# Nanobody substitutions at the surface of a helix-turn-helix regulator

Target, a helix-turn-helix transcriptional regulator from Hyphomonadaceae: MTRKPDPSVDYQIGQRIRSARIEASMTQSDLGQALGCSSQQIHKYERGSNRVSAGTLFIIAEALGQNLEWFFLDAKKPDAVQFSGSYQIH

Starting nanobody: QVQLQESGGGLVQPGGSLRLSCAASGDISSFKISGWYRQSPGKQRELVATINSNGRTFHVYSVKGRFTISRENAKNAWYLQMNSLKPEDTGVYYCHAVERGGAKSWGQGTQVTVSS

In silico complex, binder last:
Amino acid sequence: MTRKPDPSVDYQIGQRIRSARIEASMTQSDLGQALGCSSQQIHKYERGSNRVSAGTLFIIAEALGQNLEWFFLDAKKPDAVQFSGSYQIH
Amino acid sequence: QVQLQESGGGLVQPGGSLRLSCAASGDISSFKISGWYRQSPGKQRELVATINSNGRTFHVYSVKGRFTISRENAKNAWYLQMNSLKPEDTGVYYCHAVERGGAKSWGQGTQVTVSS
Repeated sequence: MTRKPDPSVDYQIGQRIRSARIEASMTQSDLGQALGCSSQQIHKYERGSNRVSAGTLFIIAEALGQNLEWFFLDAKKPDAVQFSGSYQIH
Repeated sequence: QVQLQESGGGLVQPGGSLRLSCAASGDISSFKISGWYRQSPGKQRELVATINSNGRTFHVYSVKGRFTISRENAKNAWYLQMNSLKPEDTGVYYCHAVERGGAKSWGQGTQVTVSS
């Protein structure tokens, strides 16, 4: 069974991509050129319509001059996950 | 507040070359993005090229292969080498920086005119 992405997390990452792109004074076309993809693909990432792979997000971070972690700041955490064990796993 | 000053603009014939310099008033090691923009008459300011603190560069398609951005942290400067210039490259060129804390700076601009 394929696990579906959490739409609110993808939406928040997309909004952060948009904010960082605007902060870098780049258009969607500029960022698409930097990533080797279309401006339509950038638009879909920014809306949260397409999931951004970790590798793609790393390249986005480099192009926009951001830490990778910045894209997750203030992201809504999933509800607490109950572990059947008593240990916290890193 | 960091101040940016462009130099190296001028009049050049088609096919010629120019090298633009952007001098910063302070240490640029904290600049996460250094870049060049241009504004042609009657058009909006557009991105030309960027270089990040890791040396990764980006050039828009219209200048890729002809222009090269570079950065010298030790001199608090970055540059735009412009080769094979075309009349469509005419405009005012601005250097731009985004600091790690988010602050943005713009230079005052230097005129580049490519004409016979």

The site comprised three stretches of the target: Ile22 to Met26, running from a helix into a loop; the helical residues Asp30, Gln33 and Ala34; and a helix end and loop around Glu62 to Gly65. It thus combined nonpolar surface with acidic side chains and accessible backbone.

Both chains are numbered sequentially, without an antibody numbering scheme. Every substitution was made in the nanobody, starting from the best design so far (the incumbent), and the contact partners named are target residues. All structures and outcomes are computational predictions, and none was measured in a laboratory.

## 1. Positions 32, 54 and 102

The first variant had phenylalanine in place of Lys32, aspartate in place of Asn54 and lysine in place of Gly102. Lys32 (CDR1) had formed a salt bridge with Glu23 and touched Gly65, Asn54 (CDR2) had hydrogen-bonded to Glu62, and Gly102 (CDR3) had grazed Glu23. Predicted affinity was far lower, and no reliable pose emerged. Losing the salt bridge and setting an acid beside Glu62 may both have contributed.

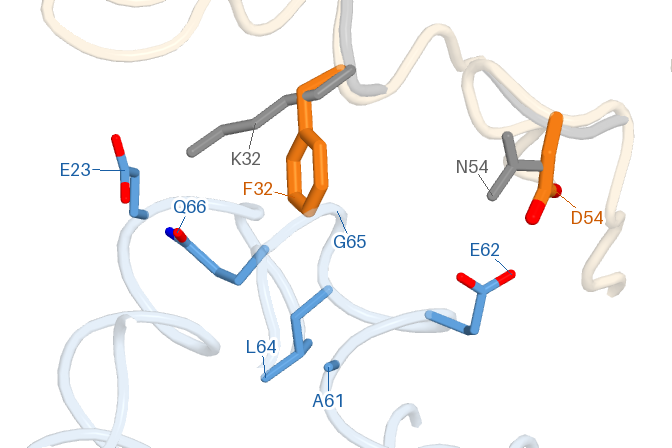
Phe32 and Asp54 overlaid on the earlier pose near target Glu23 and Glu62, with old side chains gray, new ones orange and target residues blue. Throughout, dashed lines are the polar contacts of just the one model drawn; the text goes by what most predictions agree on, which may be fewer bonds.

## 2. Position 58

Isoleucine was tried in place of Phe58, a CDR2 residue that had rested against Met26, Asp30, Gln33 and Ala34. Predicted affinity was higher, and the variant became the incumbent. Ile58 contacted Ala34 and Ala63, and the backbone of binder Leu47 gained a hydrogen bond to Asp30, although binder Asn54 and Tyr61 each lost one. A smaller aliphatic group probably fitted the two alanines better.

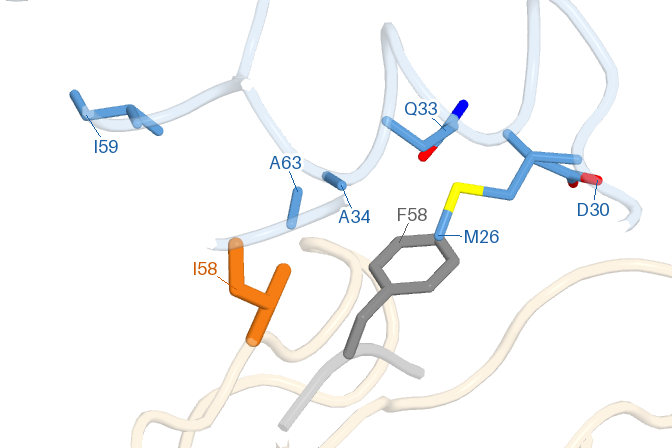
Isoleucine in place of Phe58, with target Met26, Ala34 and Ala63.

## 3. Position 33

This variant carried tryptophan in place of Ile33, which had reached from CDR1 to Ala24, Leu64 and Gly65. Its predicted affinity was far lower. The nanobody could not be placed with confidence, perhaps because the rigid double ring was too large for this spot.

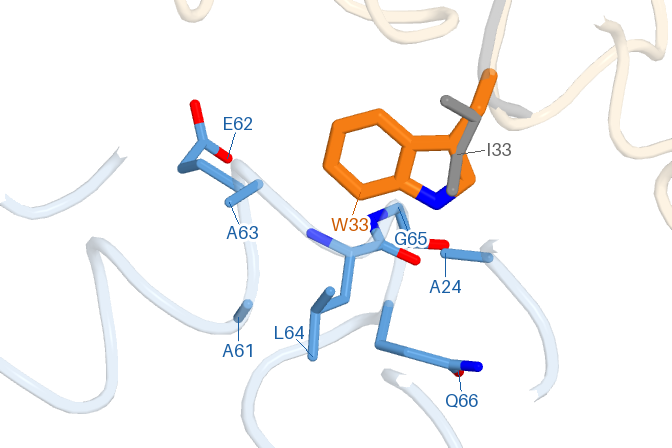
Tryptophan in place of Ile33, overlaid on the earlier pose near target Ala24, Leu64 and Gly65.

## 4. Positions 33, 56 and 58

Tyrosine in place of Ile33 was combined with threonine in place of Arg56 and leucine in place of Ile58. Ile33 had touched Ala24, Leu64 and Gly65, Arg56 (CDR2) had formed a salt bridge with Glu62, and Ile58 had met Ala34 and Ala63. Predicted affinity was higher, so all three were carried forward.

Tyr33 lay against Glu23, Ala24 and Leu64 and hydrogen-bonded to the Leu64 backbone. Thr56 touched Glu62 without the salt bridge, and Leu58 added Met26 to the two alanines. Fuller packing may have outweighed the lost charge pair, but no single substitution could be credited.

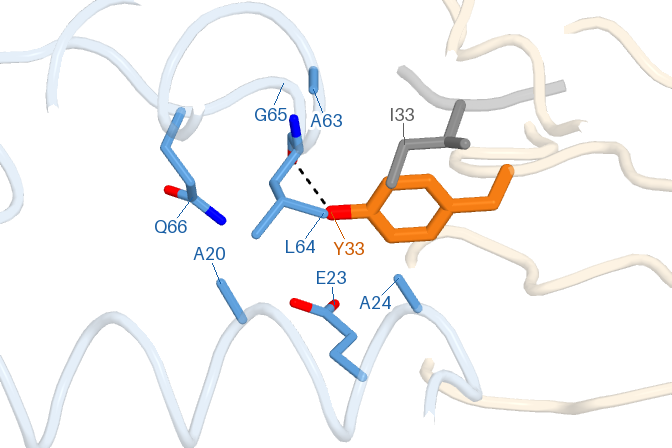
Tyrosine in place of Ile33, with target Glu23, Ala24 and Leu64.

## 5. Position 58

Lysine was introduced in place of Leu58, which had contacted Met26, Ala34 and Ala63. The result was a much lower predicted affinity, with no dependable pose. Burying a charge against this nonpolar patch was probably costly.

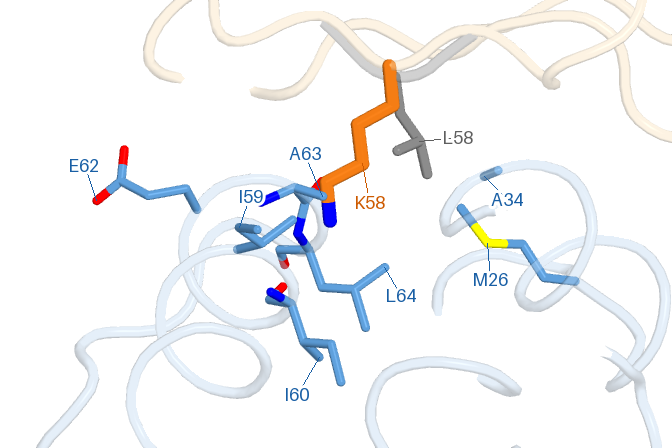
Lysine in place of Leu58, overlaid on the earlier pose near target Met26, Ala34 and Ala63.

## 6. Positions 33, 96 and 98

The substitutions were methionine in place of Tyr33, serine in place of His96 and arginine in place of Val98. Tyr33 had engaged Glu23, Ala24 and Leu64; in CDR3, His96 had hydrogen-bonded to Ser25 and Val98 had brushed Glu23 and Ser25. Predicted affinity was far lower, and the binding geometry was uncertain. Loss of the Ser25 bond or crowding by arginine were possible causes that could not be separated.

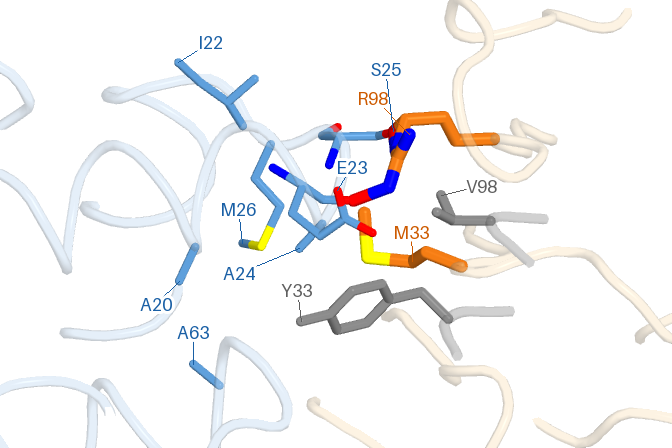
Methionine and arginine in place of Tyr33 and Val98, with target Glu23, Ala24 and Ser25.

## 7. Position 104

Asparagine stood in place of Lys104, a CDR3 residue that had hydrogen-bonded to Ser25 and the Ile22 backbone. Predicted affinity was far lower than the incumbent's. Asn104 kept only the Ser25 bond, while binder Asn52 gained contact with Gly65. The shorter side chain presumably could not reach Ile22, although this hardly explained so large a drop.

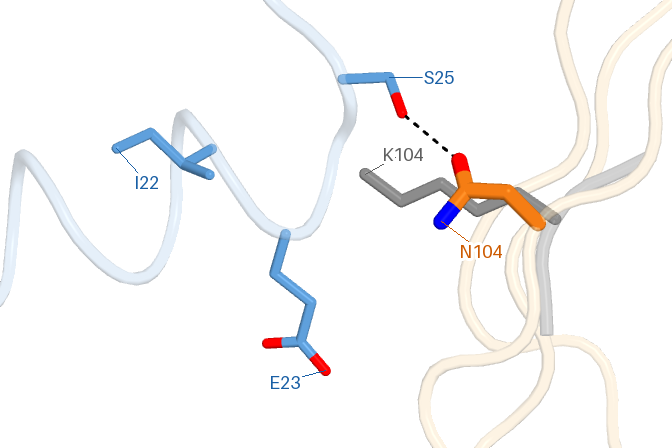
Asparagine in place of Lys104, with target Ile22, Glu23 and Ser25.

## 8. Positions 33, 56 and 104

This variant had asparagine in place of Tyr33, serine in place of Thr56 and tyrosine in place of Lys104. Tyr33 had contacted Glu23, Ala24 and Leu64, Thr56 had touched Glu62, and Lys104 had bonded to Ile22 and Ser25. Predicted affinity was much lower, and no pose could be trusted. Reduced nonpolar bulk at position 33 may have contributed, as may either other substitution.

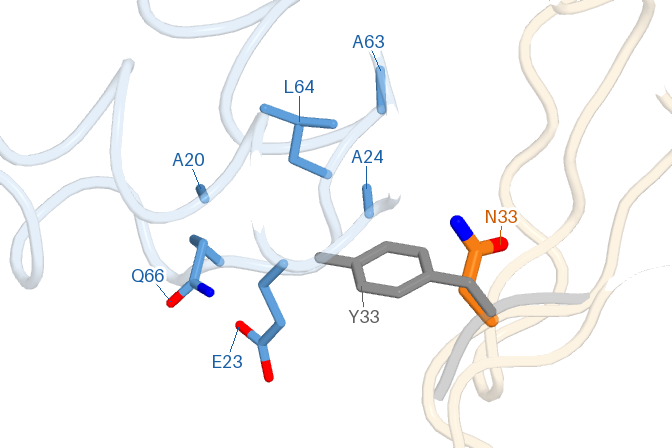
Asparagine in place of Tyr33, overlaid on the earlier pose near target Glu23, Ala24 and Leu64.

## 9. Position 104

Leucine was tried in place of Lys104, the hydrogen-bond donor to Ile22 and Ser25. Predicted affinity was lower. Leu104 only skimmed Ser25, and the binder's framework Tyr37 lost both its Ser25 contact and its bond to the Ala24 backbone. A side chain unable to hydrogen-bond seemed poorly matched to this polar edge.

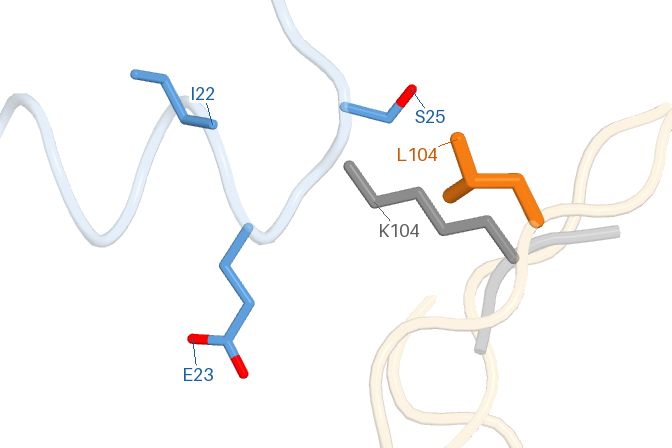
Leucine in place of Lys104, with target Ile22, Glu23 and Ser25.

## 10. Position 56

Phenylalanine went in place of Thr56, which had leaned on Glu62. This gave a lower predicted affinity, even though Phe56 touched both Glu62 and Ala63. The ring may have shielded the carboxylate from water without offering it a polar partner.

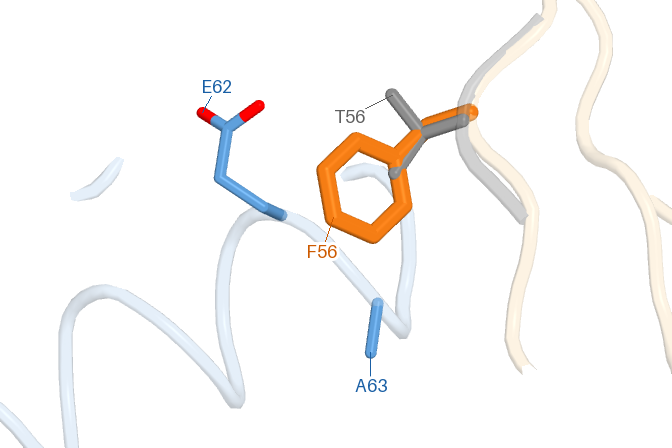
Phenylalanine in place of Thr56, with target Glu62 and Ala63.

## 11. Position 33

Isoleucine, the starting residue, was put in place of Tyr33, which had contacted Glu23, Ala24 and Leu64. Predicted affinity was lower. Ile33 still met Ala24 and Leu64 but lacked the Glu23 contact and the Leu64 backbone bond, and binder Leu58 lost Met26. This isolated an advantage of tyrosine over isoleucine, possibly reflecting how each shape seated the neighboring residues.

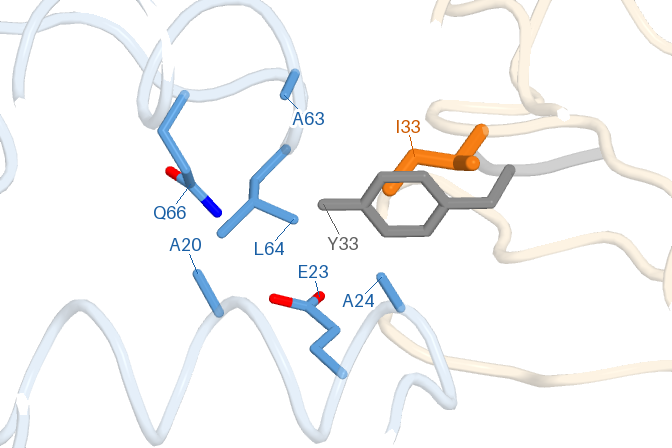
Isoleucine in place of Tyr33, with target Glu23, Ala24 and Leu64.

## 12. Position 33

Leucine was put in place of Tyr33, with its contacts to Glu23, Ala24 and Leu64 and its bond to the Leu64 backbone. Predicted affinity was higher, making this variant the incumbent. Leu33 touched only Leu64, but binder Asn52 and Thr56 gained hydrogen bonds to Glu62 and binder His96 reached Ala24, while a few other contacts disappeared. Tyrosine's hydrogen bond was therefore dispensable. Leucine, which branches farther from the backbone than isoleucine, may have let CDR2 settle better against Glu62.

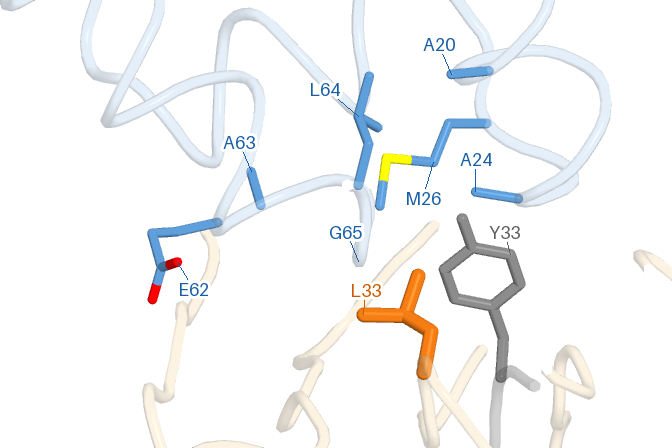
Leucine in place of Tyr33, with target Ala24, Glu62 and Leu64.

## 13. Position 33

The next variant had arginine in place of Leu33, whose sole partner had been Leu64. Predicted affinity was far lower, with no well-defined complex. Despite the acids nearby, a long charged side chain probably did not suit this nonpolar spot.

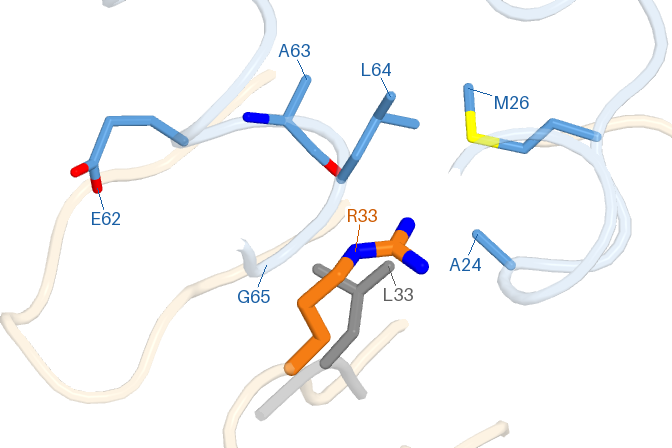
Arginine in place of Leu33, with target Ala24, Glu62 and Leu64.

## 14. Position 59

Leucine was introduced in place of His59, a CDR2 residue in marginal contact with Ala34. Predicted affinity was essentially unchanged, and the incumbent was retained. Leu59 made no persistent contact, suggesting that this position contributed little to the interface.

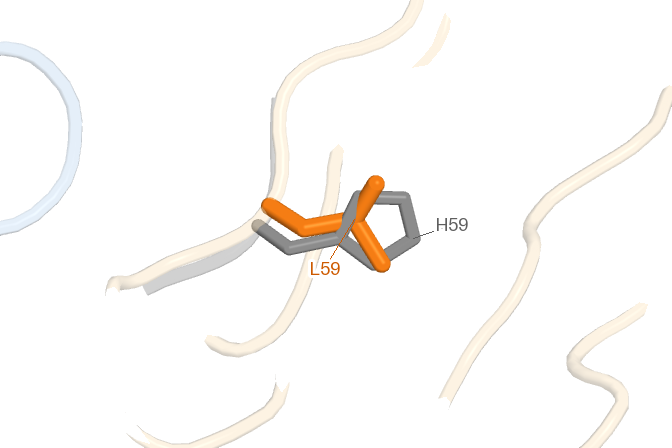
Leucine in place of His59, with no target residue near enough to be drawn.

## 15. Position 104

Asparagine in place of Lys104 was tested again, now alongside Leu33. Here the lysine had bonded to the Ile22 backbone and touched Glu23. Predicted affinity stayed about the same, and lysine was kept. Asn104 hydrogen-bonded to Ser25 and the Glu23 backbone, while binder His96 lost its Ser25 bond. Gains and losses apparently balanced, and the contrast with variant 7 suggested that this substitution's cost depended on residue 33.

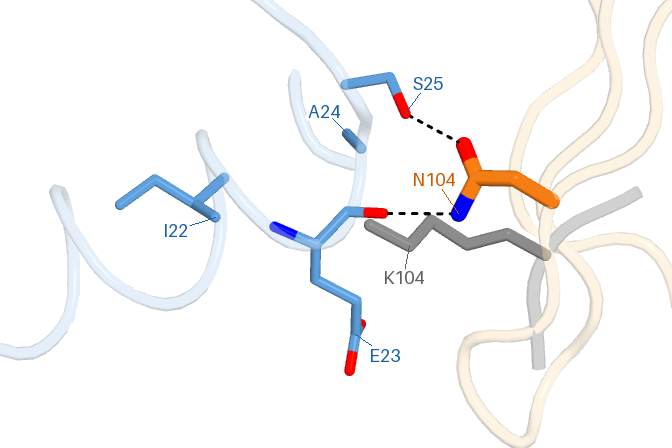
Asparagine in place of Lys104, with target Ile22, Glu23, Ala24 and Ser25.

## 16. Positions 52, 58 and 102

Aspartate in place of Asn52 accompanied tyrosine in place of Leu58 and alanine in place of Gly102. Asn52 (CDR2) had bonded to the backbone and side chain of Glu62, Leu58 had met Ala34 and Ala63, and Gly102 had grazed Glu23. Predicted affinity was far lower, and the pose was unresolved. Repulsion from Glu62 and an oversized ring at position 58 were both plausible causes.

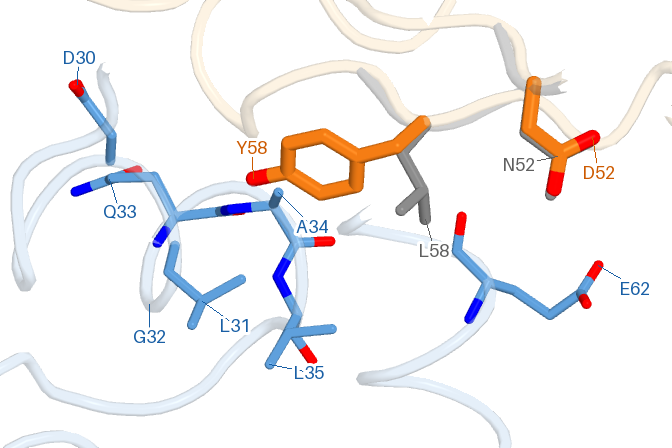
Tyr58 and Asp52 overlaid on the earlier pose near target Gln33, Ala34 and Glu62.

## 17. Position 52

Arginine was tried in place of Asn52, which had held Glu62 by backbone and side chain. Predicted affinity proved much lower. Arg52 kept the backbone bond and touched Gly65 but formed no salt bridge. Although hydrogen bonds appeared elsewhere, binder Thr56 lost its Glu62 bond and Leu33 lost its Leu64 contact. The extra bulk probably displaced these neighbors.

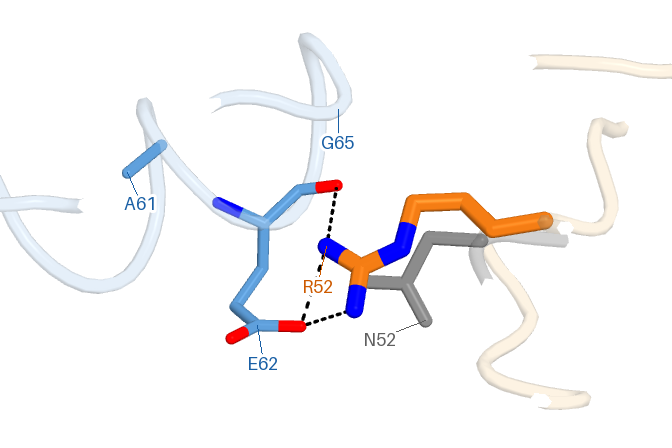
Arginine in place of Asn52, with target Ala61, Glu62 and Gly65.

## 18. Positions 58, 98 and 102

This variant combined aspartate in place of Leu58, alanine in place of Val98 and tyrosine in place of Gly102. Leu58 had covered Ala34 and Ala63, while Val98 and, faintly, Gly102 had touched Glu23. Predicted affinity was far lower, without a credible pose. A carboxylate facing the alanines was a likely liability, though its effect was not isolated.

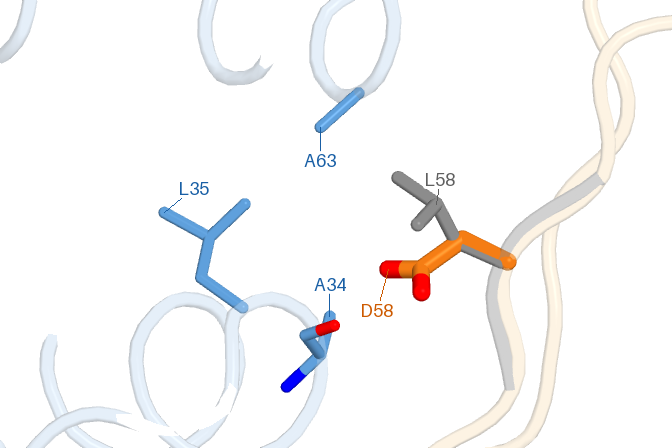
Aspartate in place of Leu58, overlaid on the earlier pose near target Ala34, Leu35 and Ala63.

## The resulting design and the target's preferences

The best design overall was variant 12: QVQLQESGGGLVQPGGSLRLSCAASGDISSFKLSGWYRQSPGKQRELVATINSNGTTLHVYSVKGRFTISRENAKNAWYLQMNSLKPEDTGVYYCHAVERGGAKSWGQGTQVTVSS

It carried leucine in place of Ile33, threonine in place of Arg56 and leucine in place of Phe58. Its predicted affinity was far higher than the starting nanobody's, and its interface was modelled with moderate confidence.

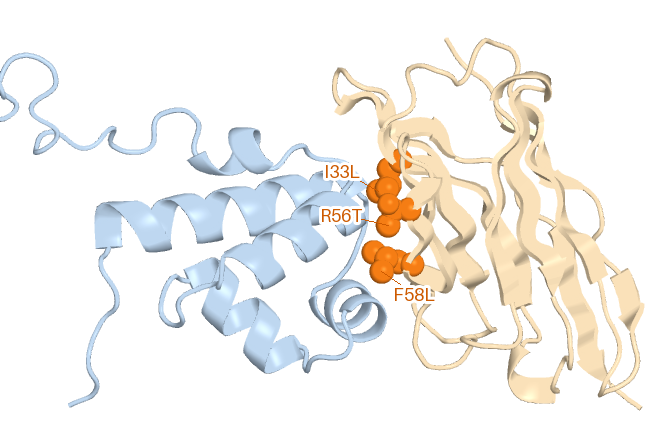
The final complex, with the target pale blue, the binder pale orange and the side chains that differ from the start as orange spheres.

The predictions favored medium-sized nonpolar side chains at two binder positions: leucine at 33 against target Leu64, and leucine at 58 against Ala34 and Ala63. Beside them, they favored compact hydrogen-bond donors, Asn52 and Thr56, facing Glu62. Position 104 suited a donor for the target's Ile22 to Ser25 stretch, with lysine more dependable than asparagine. Binder Lys32, Tyr37, His96 and Val98 also engaged that stretch, and Leu47 met Met26 and Asp30, but none of these was varied alone.

The predictions disfavored tryptophan or arginine at 33, lysine at 58, arginine at 52, phenylalanine at 56 and leucine at 104. Acids at 52, 54 or 58 also looked unfavorable, though they appeared only in combinations. Despite the site's acidic residues, the predictions favored fit over added positive charge.